# Designing an antibody Fv against a clostridial phage protein

The target is a phage protein from Clostridia.

Target sequence, whose residues appear without a prefix: MVPTTKMELRKLVSDTTVDMYEELTPELIRLINETKNNTSLTEAQKQDEILLHMVGYVKSCTNEIIIEVLSEILGLEG

Starting Fv, with heavy (H:) and light (L:) chains each numbered sequentially: VH: QITLKESGPTLVKPTQTLTLTCTVSGFDLRRRRIHWIRQPPGKALEWLGVIQKNGKTNYNAAFMSRLTITKDNSKNQVVLTMNNMDPVDTATYYCARPLASRNIFAYWGQGTLVTVSS VL: DIQMTQSPSSLSASVGDRVTITCKASQDIDDELAWYQQKPGKAPKLLIYDVSTRATGVPDRFSGSGYGTDFTFTISSLQPEDIATYFCQQAYSAPATFGQGTKLEIK

Predicted starting complex, target first:
């Protein structure tokens, strides 16, 4: 149902945020574990790579939230 | 654990209506879209349509005159209805959940083969 | 509708070989392309999306490249468990459309 109040919109955004973070968490965990187990990297390189994975994760979640919320409001496919 | 499972008749006669049910678990059907996709034997997959979180539907134009997708959120069920079946509609029918906001399919049911013949 | 054409339609290779499959779109689809693996009697499994991003749990021997209309899927070192049919899919516009598949066998 398309939100008609700020309260309803805030709930849509909040629910979507939870959903997108849950959807993308397994990939983040996998990438972190791959970096930790990479014997070709120094500890400093591992820390830098993990930070890049976390930044990518937040960026991806943010994009997915925007797309999902706007698709619901605008009635877009998919 | 996310699962999808298709159920319904495996044999349908020409002109009859096919009804298939996708039963989902491990996620809230109010919060995710469900697609129907079919695969004729030995041929490419064909996208049939989608039911959105809010119950709105979008159908492939090739099938839209005889295709209906509905859902019951409380039963975790999505229902495909396809009228006027023909032998060319013989296929394995899948329900699928896309990855995040994309139209790519990360979670699939096992599929159910529907044969249309006299 | 956007047509997706794969080549070759079938391919035979040895364990350890590098395998390459191509997919051509009938119009520009930017980077909205996915690859699937399907074993006989099973549902497709998503391997790669956005041309080159591996799905969760997919080994790094699977890779993809391309942009626009011409796309390539590569298995860097073929394993016995990779016997399957492989499909591309465009996600650029509805309806989603799929390639006819490439059947991969091991010599």
């Amino acid at each position: 149902m398309v939100p008609t109040t700020k309260m309803e919109l805030r709930k849509l955004v909040s629910d979507t945020t939870v959903d997108m973070y849950e959807e993308l968490t397994p990939e983040l965990i996998r990438l972190i574990n791959e970096t930790k187990n990479n014997t070709s990297l120094t500890e400093a390189q591992k820390q830098d790579e993990i930070l890049l994975h976390m930044v990518g994760y937040v960026k991806s979640c943010t994009n997915e939230i925007i797309i999902e919320v706007l698709s619901e409001i605008l009635g877009l496919e998919g | 654990q996310i699962t999808l499972k298709e159920s319904g008749p495996t044999l349908v006669k020409p002109t009859q209506t096919l009804t298939l049910t996708c039963t989902v678990s491990g996620f809230d059907l109010r919060r995710r879209r469900i697609h129907w996709i079919r695969q004729p034997p030995g041929k490419a997959l064909e996208w049939l349509g989608v039911i959105q979180k809010n119950g709105k539907t979008n159908y492939n134009a090739a099938f839209m005159s005889r295709l209906t997708i509905t859902k019951d959120n409380s039963k975790n069920q999505v229902v495909l209805t396809m009228n006027n079946m023909d032998p060319v509609d013989t296929a394995t029918y899948y329900c699928a959940r896309p990855l995040a906001s994309r139209n790519i399919f990360a979670y699939w049911g096992q599929g159910t083969l529907v044969t249309v013949s006299s | 509708d956007i047509q997706m054409t794969q080549s070759p339609s079938s391919l035979s290779a040895s364990v350890g070989d590098r395998v390459t499959i191509t997919c051509k779109a009938s119009q520009d689809i930017d980077d909205e392309l996915a690859w699937y693996q399907q074993k006989p009697g099973k549902a497709p499994k998503l391997l790669i999306y956005d041309v080159s991003t591996r799905a969760t749990g997919v080994p790094d021997r699977f890779s993809g490249s391309g942009y626009g209309t011409d796309f390539t899927f590569t298995i860097s070192s073929l394993q016995p468990e990779d016997i399957a049919t492989y499909f591309c899919q465009q996600a650029y516009s509805a309806p989603a459309t799929f390639g006819q598949g490439t059947k991969l066998e091991i010599k």

None of these antibodies has been made or tested, so every structure and outcome is a computed prediction.

## 1. What happens when serine replaces H:R31?

H:R31S is strongly disfavored by the calculation. In CDR-H1, the arginine lies against D15, hydrogen-bonds to its backbone and forms a salt bridge with D19. With serine, the model finds no reliable binding arrangement, probably because a short, neutral side chain cannot replace the arginine's reach and charge. The starting design remains the parent sequence.

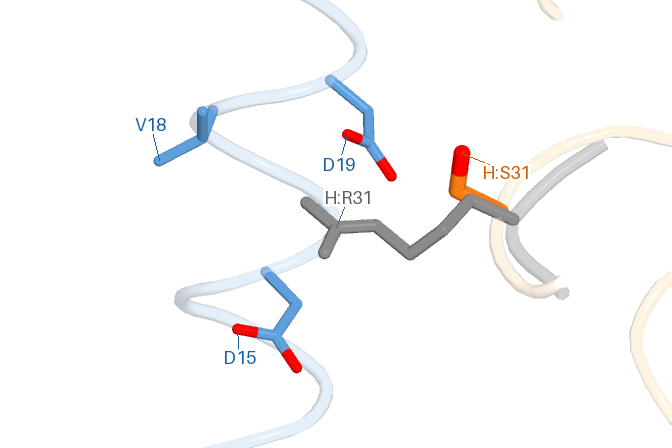
H:R31S beside D15, V18 and D19, with the old side chain in gray, the new one in orange and target residues in blue. Here and below, any dashes link polar atoms that lie close in one sampled model; the description keeps to bonds found in a majority of the models.

## 2. How does lysine compare with H:Q52?

H:Q52K is predicted to be harmless but no real help. This CDR-H2 position trades a hydrogen bond to the backbone of L76 for a salt bridge with E77. The two interactions may be of similar value, so pairing opposite charges is no guarantee of a gain. The parent sequence stays as it is.

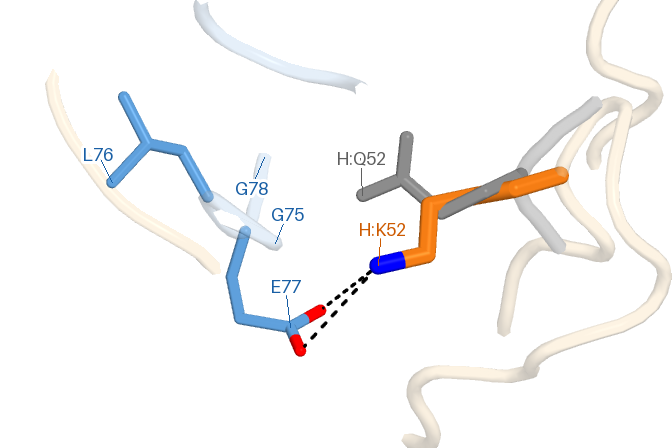
H:Q52K with target residues G75, L76, E77 and G78.

## 3. What does tyrosine do in place of H:R33?

H:R33Y is expected to reduce affinity sharply. The CDR-H1 arginine forms a salt bridge with E68 and rests against G78, whereas the variant cannot be placed on the target with confidence. Tyrosine offers bulk and a hydroxyl group, but the positive charge is probably what this site needs. The arginine stays.

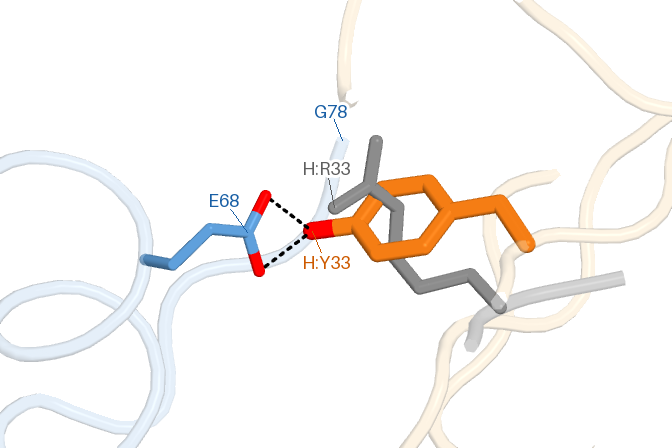
H:R33Y alongside target residues E68 and G78.

## 4. What if H:Q52 becomes glycine?

H:Q52G is favored by the calculation and enters the parent sequence. The hydrogen bond to L76 disappears, and glycine only grazes E77. Elsewhere, H:R33 gains a salt bridge with E77, H:K56 settles against G75 and H:R32 against E23, while H:K53 loses its bridge to E72 and H:L99 its contact with E23.

Since glutamine and lysine fare alike here, the benefit may come from the space or flexibility that glycine provides, letting its neighbors engage the target's G75–G78 loop.

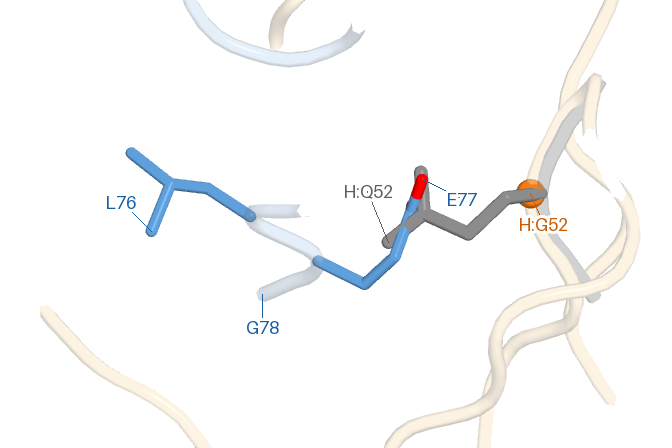
H:Q52G near target residues L76, E77 and G78.

## 5. How do H:K53R and L:A94L fare together?

The variant carrying H:K53R and L:A94L is superior by the score and becomes the parent sequence. In CDR-H2, the lysine's salt bridge with E68 gives way to an arginine hydrogen bond with T16. In CDR-L3, leucine meets G78 as alanine does, but offers more nonpolar surface.

H:L99 also regains contact with E23, while H:R32 stops packing against D19 and E23, and H:A100 loses a backbone hydrogen bond to E23. Neither substitution is tried alone, so the credit cannot be divided.

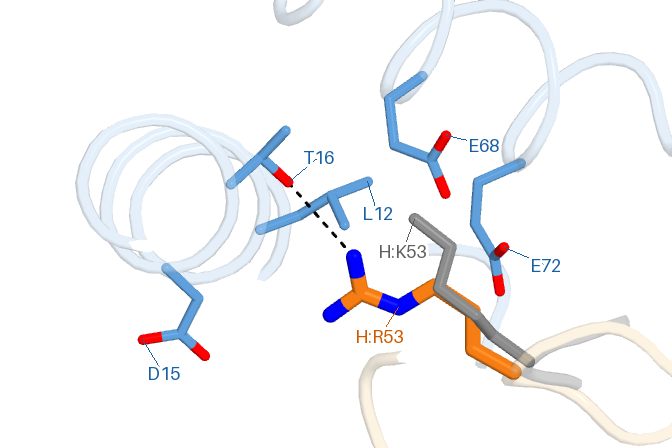
H:K53R with target residues L12, D15, T16, E68 and E72.

## 6. What is the effect of glutamine at H:R32?

H:R32Q is predicted to diminish binding and is dropped. This CDR-H1 arginine hydrogen-bonds to the backbone of D19 and pairs with E23, but glutamine keeps no stable contact. Although it can donate hydrogen bonds, its shorter, uncharged side chain seems ill suited to linking those two sites.

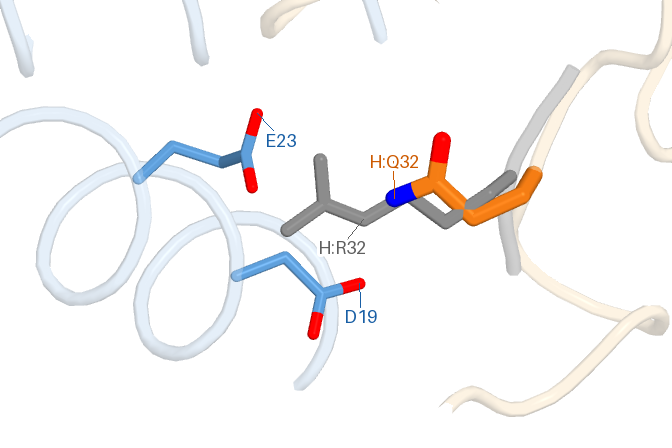
H:R32Q beside target residues D19 and E23.

## 7. How does CDR-H3 respond to proline at H:A100?

The calculation heavily disfavors H:A100P. Alanine sits against E64, and with proline no dependable complex emerges. Proline restricts backbone angles and removes the amide hydrogen, so it may prevent the loop from taking the shape it needs. The parent sequence keeps alanine.

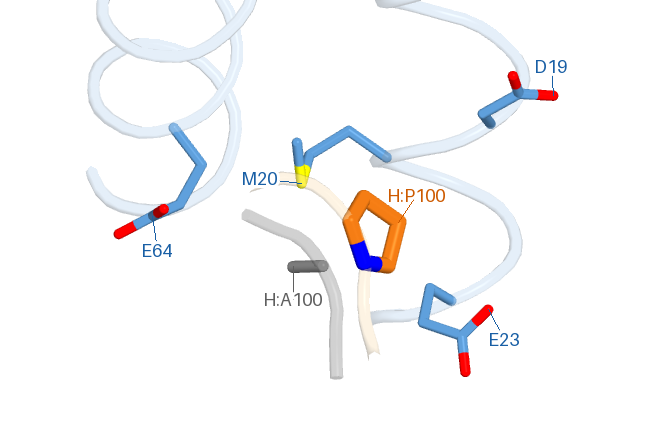
H:A100P among target residues D19, M20, E23 and E64.

## 8. What follows when H:R97 becomes glutamine?

H:R97Q is far inferior by the score and is not kept. The salt bridge from this CDR-H3 position to E23 vanishes, glutamine finds no lasting partner, and H:R32 loses its hydrogen bond to D19. New backbone hydrogen bonds from H:A100 to E23 and H:S101 to E68 do not compensate. Together with H:R32Q, this suggests that E23 is best met by positive charge.

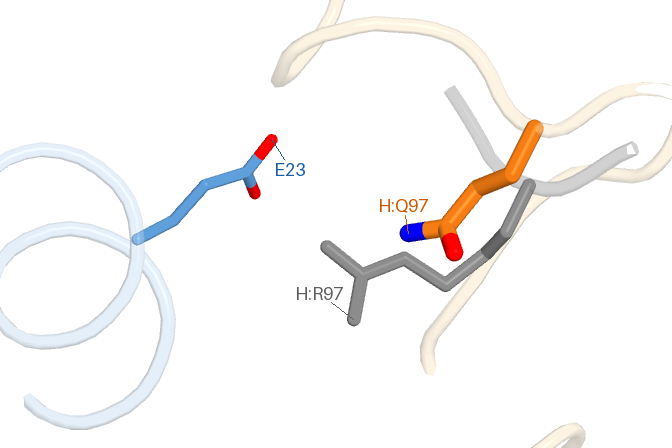
H:R97Q with target residue E23.

## 9. How does CDR-H2 respond to proline at H:N58?

H:N58P is expected to leave affinity about the same. Proline preserves the packing against E77 but gives up asparagine's hydrogen bond to that residue's backbone. Meanwhile, H:K56 gains a hydrogen bond to the G75 backbone and H:R53 loses its bond to T16. These changes may roughly cancel, and the parent sequence retains asparagine.

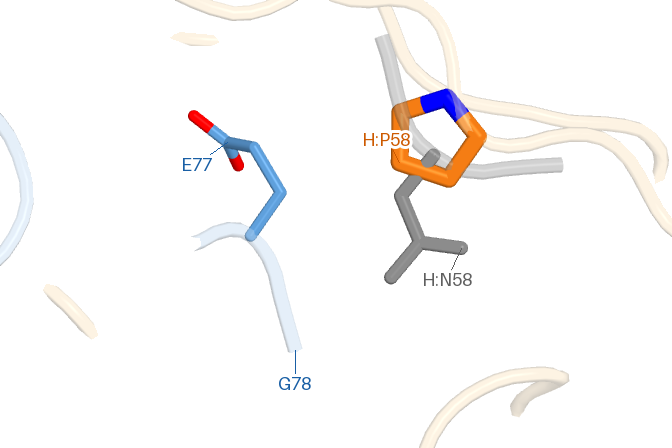
H:N58P next to target residues E77 and G78.

## 10. What comes of pairing H:R31W with H:R33K?

Together, H:R31W and H:R33K are predicted to be very harmful, and neither is carried forward. In the parent sequence, H:R31 forms salt bridges with D15 and D19, despite lying near the positive K11, and H:R33 bridges E68 and E77. The variant yields no trustworthy docked structure.

Tryptophan removes a charge, while lysine keeps one but lacks arginine's broad hydrogen-bonding head. Either substitution, or both, could be responsible.

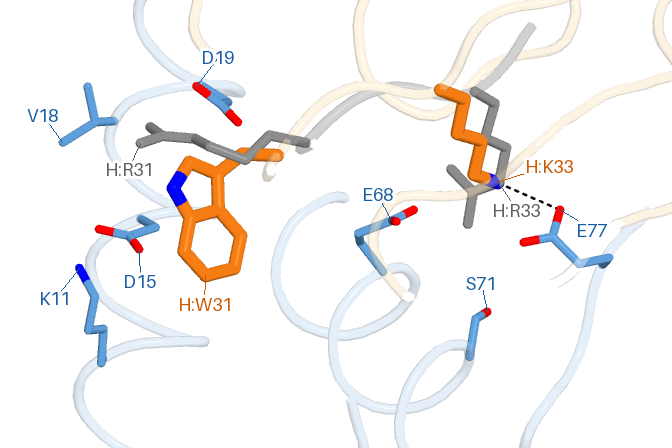
H:R31W and H:R33K with target residues K11, D15, V18, D19, E68, S71 and E77.

## 11. What if glycine replaces H:Y107?

H:Y107G is disfavored by the calculation, so tyrosine stays. This CDR-H3 residue only brushes E23, and glycine makes no consistent contact. H:R53 actually gains a salt bridge with E72, and H:A100 a backbone hydrogen bond to E23. The contacts do not explain the decline; perhaps the ring supports the loop's shape.

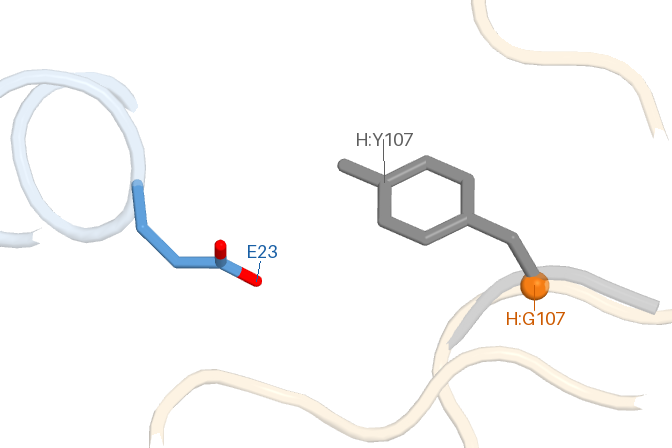
H:Y107G shown with target residue E23.

## 12. What does arginine do in place of H:S101?

H:S101R is predicted to diminish binding greatly and is discarded. The CDR-H3 serine hydrogen-bonds to E64 through both backbone and side chain, and lies against E68. Arginine instead presses against M20, L24 and E64 without those bonds.

The effects spread: H:R97 loses its salt bridge with E23, H:R32 swaps its hydrogen bond to D19 for packing and a salt bridge there, and H:R53 leaves T16 to pair with E72. Even on an acidic surface, a large positive residue can apparently unsettle a site that suits a small one.

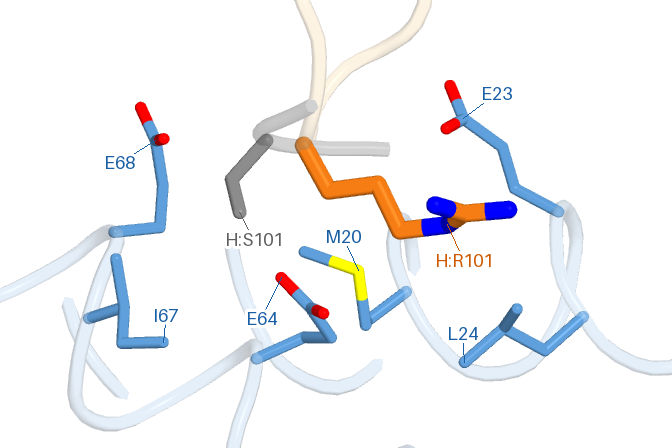
H:S101R among target residues M20, E23, L24, E64, I67 and E68.

## 13. How does tyrosine compare with H:L99?

H:L99Y is expected to enhance affinity and joins the parent sequence. Where the CDR-H3 leucine contacts E23, tyrosine reaches both E23 and L24, plausibly covering more nonpolar surface on the target helix. H:A100 also recovers its backbone hydrogen bond to E23, although the inferior H:R97Q and H:Y107G variants show that this bond does not ensure a gain.

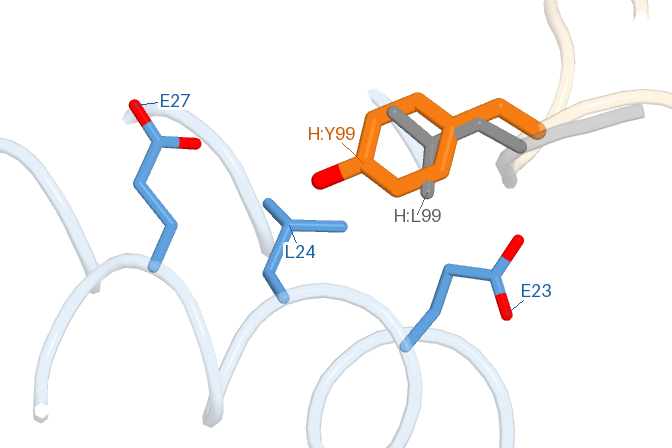
H:L99Y beside target residues E23, L24 and E27.

## 14. What changes with glutamine at H:R102?

By the score, H:R102Q is inferior, and the arginine is retained. This CDR-H3 residue forms a salt bridge with E64 in the starting design but now only skims it, as does glutamine. H:R31 even regains a hydrogen bond to the D15 backbone. Direct contacts leave the result unexplained, though longer-range attraction to the acidic target may matter.

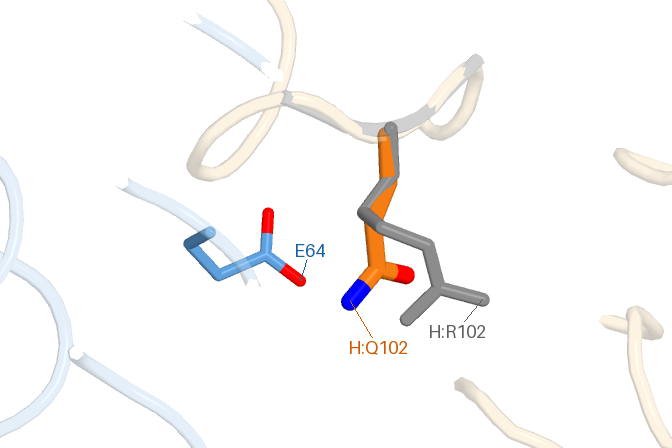
H:R102Q near target residue E64.

## 15. What happens when asparagine replaces L:T56?

The calculation is essentially indifferent to L:T56N. In CDR-L2, threonine lightly touches P26 and E27, while asparagine rests more firmly against P26. That contact appears to add little, and the parent sequence is unchanged.

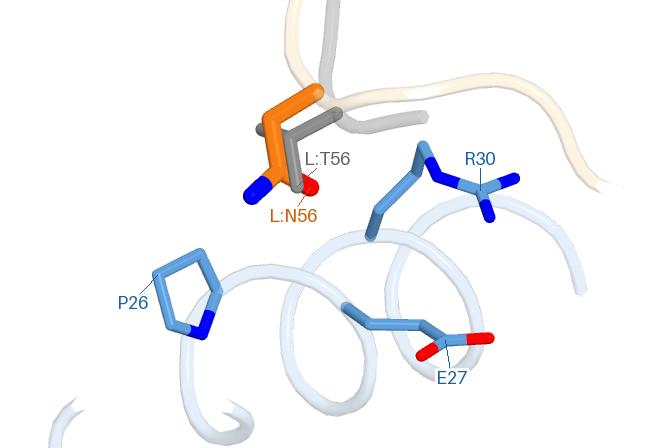
L:T56N with target residues P26, E27 and R30.

## The resulting design

The best design combines H:Q52G, H:K53R, H:L99Y and L:A94L. It is far superior to the start by the score, and its interface is predicted with moderate confidence.

Final sequence: VH: QITLKESGPTLVKPTQTLTLTCTVSGFDLRRRRIHWIRQPPGKALEWLGVIGRNGKTNYNAAFMSRLTITKDNSKNQVVLTMNNMDPVDTATYYCARPYASRNIFAYWGQGTLVTVSS VL: DIQMTQSPSSLSASVGDRVTITCKASQDIDDELAWYQQKPGKAPKLLIYDVSTRATGVPDRFSGSGYGTDFTFTISSLQPEDIATYFCQQAYSLPATFGQGTKLEIK

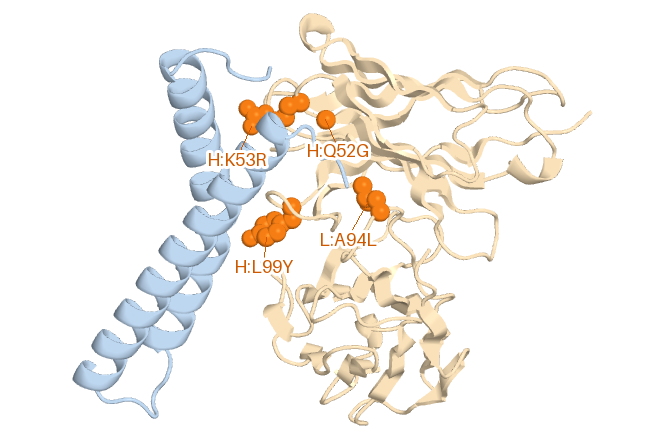
The whole final complex, with the target in pale blue, the binder in pale orange and side chains that differ from the start as orange spheres.

## What this target wants from a binder

Above all, the predictions favor arginines facing the target's acidic helices. In the final model, H:R31 pairs with D15 and D19, H:R32 and H:R97 with E23, and H:R33 with E68 and the loop residue E77. Arginine is also preferred to glutamine at H:102, despite little direct contact.

In CDR-H3, they favor small residues beside E64, namely H:A100 and the hydrogen-bonding H:S101, with the aromatic H:Y99 against E23 and L24. Near the target's G75–G78 loop, glycine is the best residue tried at H:52, leaving H:R33, H:K56 and H:N58 to make contact. H:R53, which ends up meeting T16, E68 and E72, and L:L94, against G78, are supported only as a pair. H:58 and L:56 each tolerate the one alternative tried.

The calculations argue against neutralizing the interface arginines, putting proline at H:100, crowding H:101 or replacing H:Y107 with glycine. Extra positive charge brings no predicted benefit at either H:52 or H:101, which suggests that charge helps only where the side chain carrying it also fits.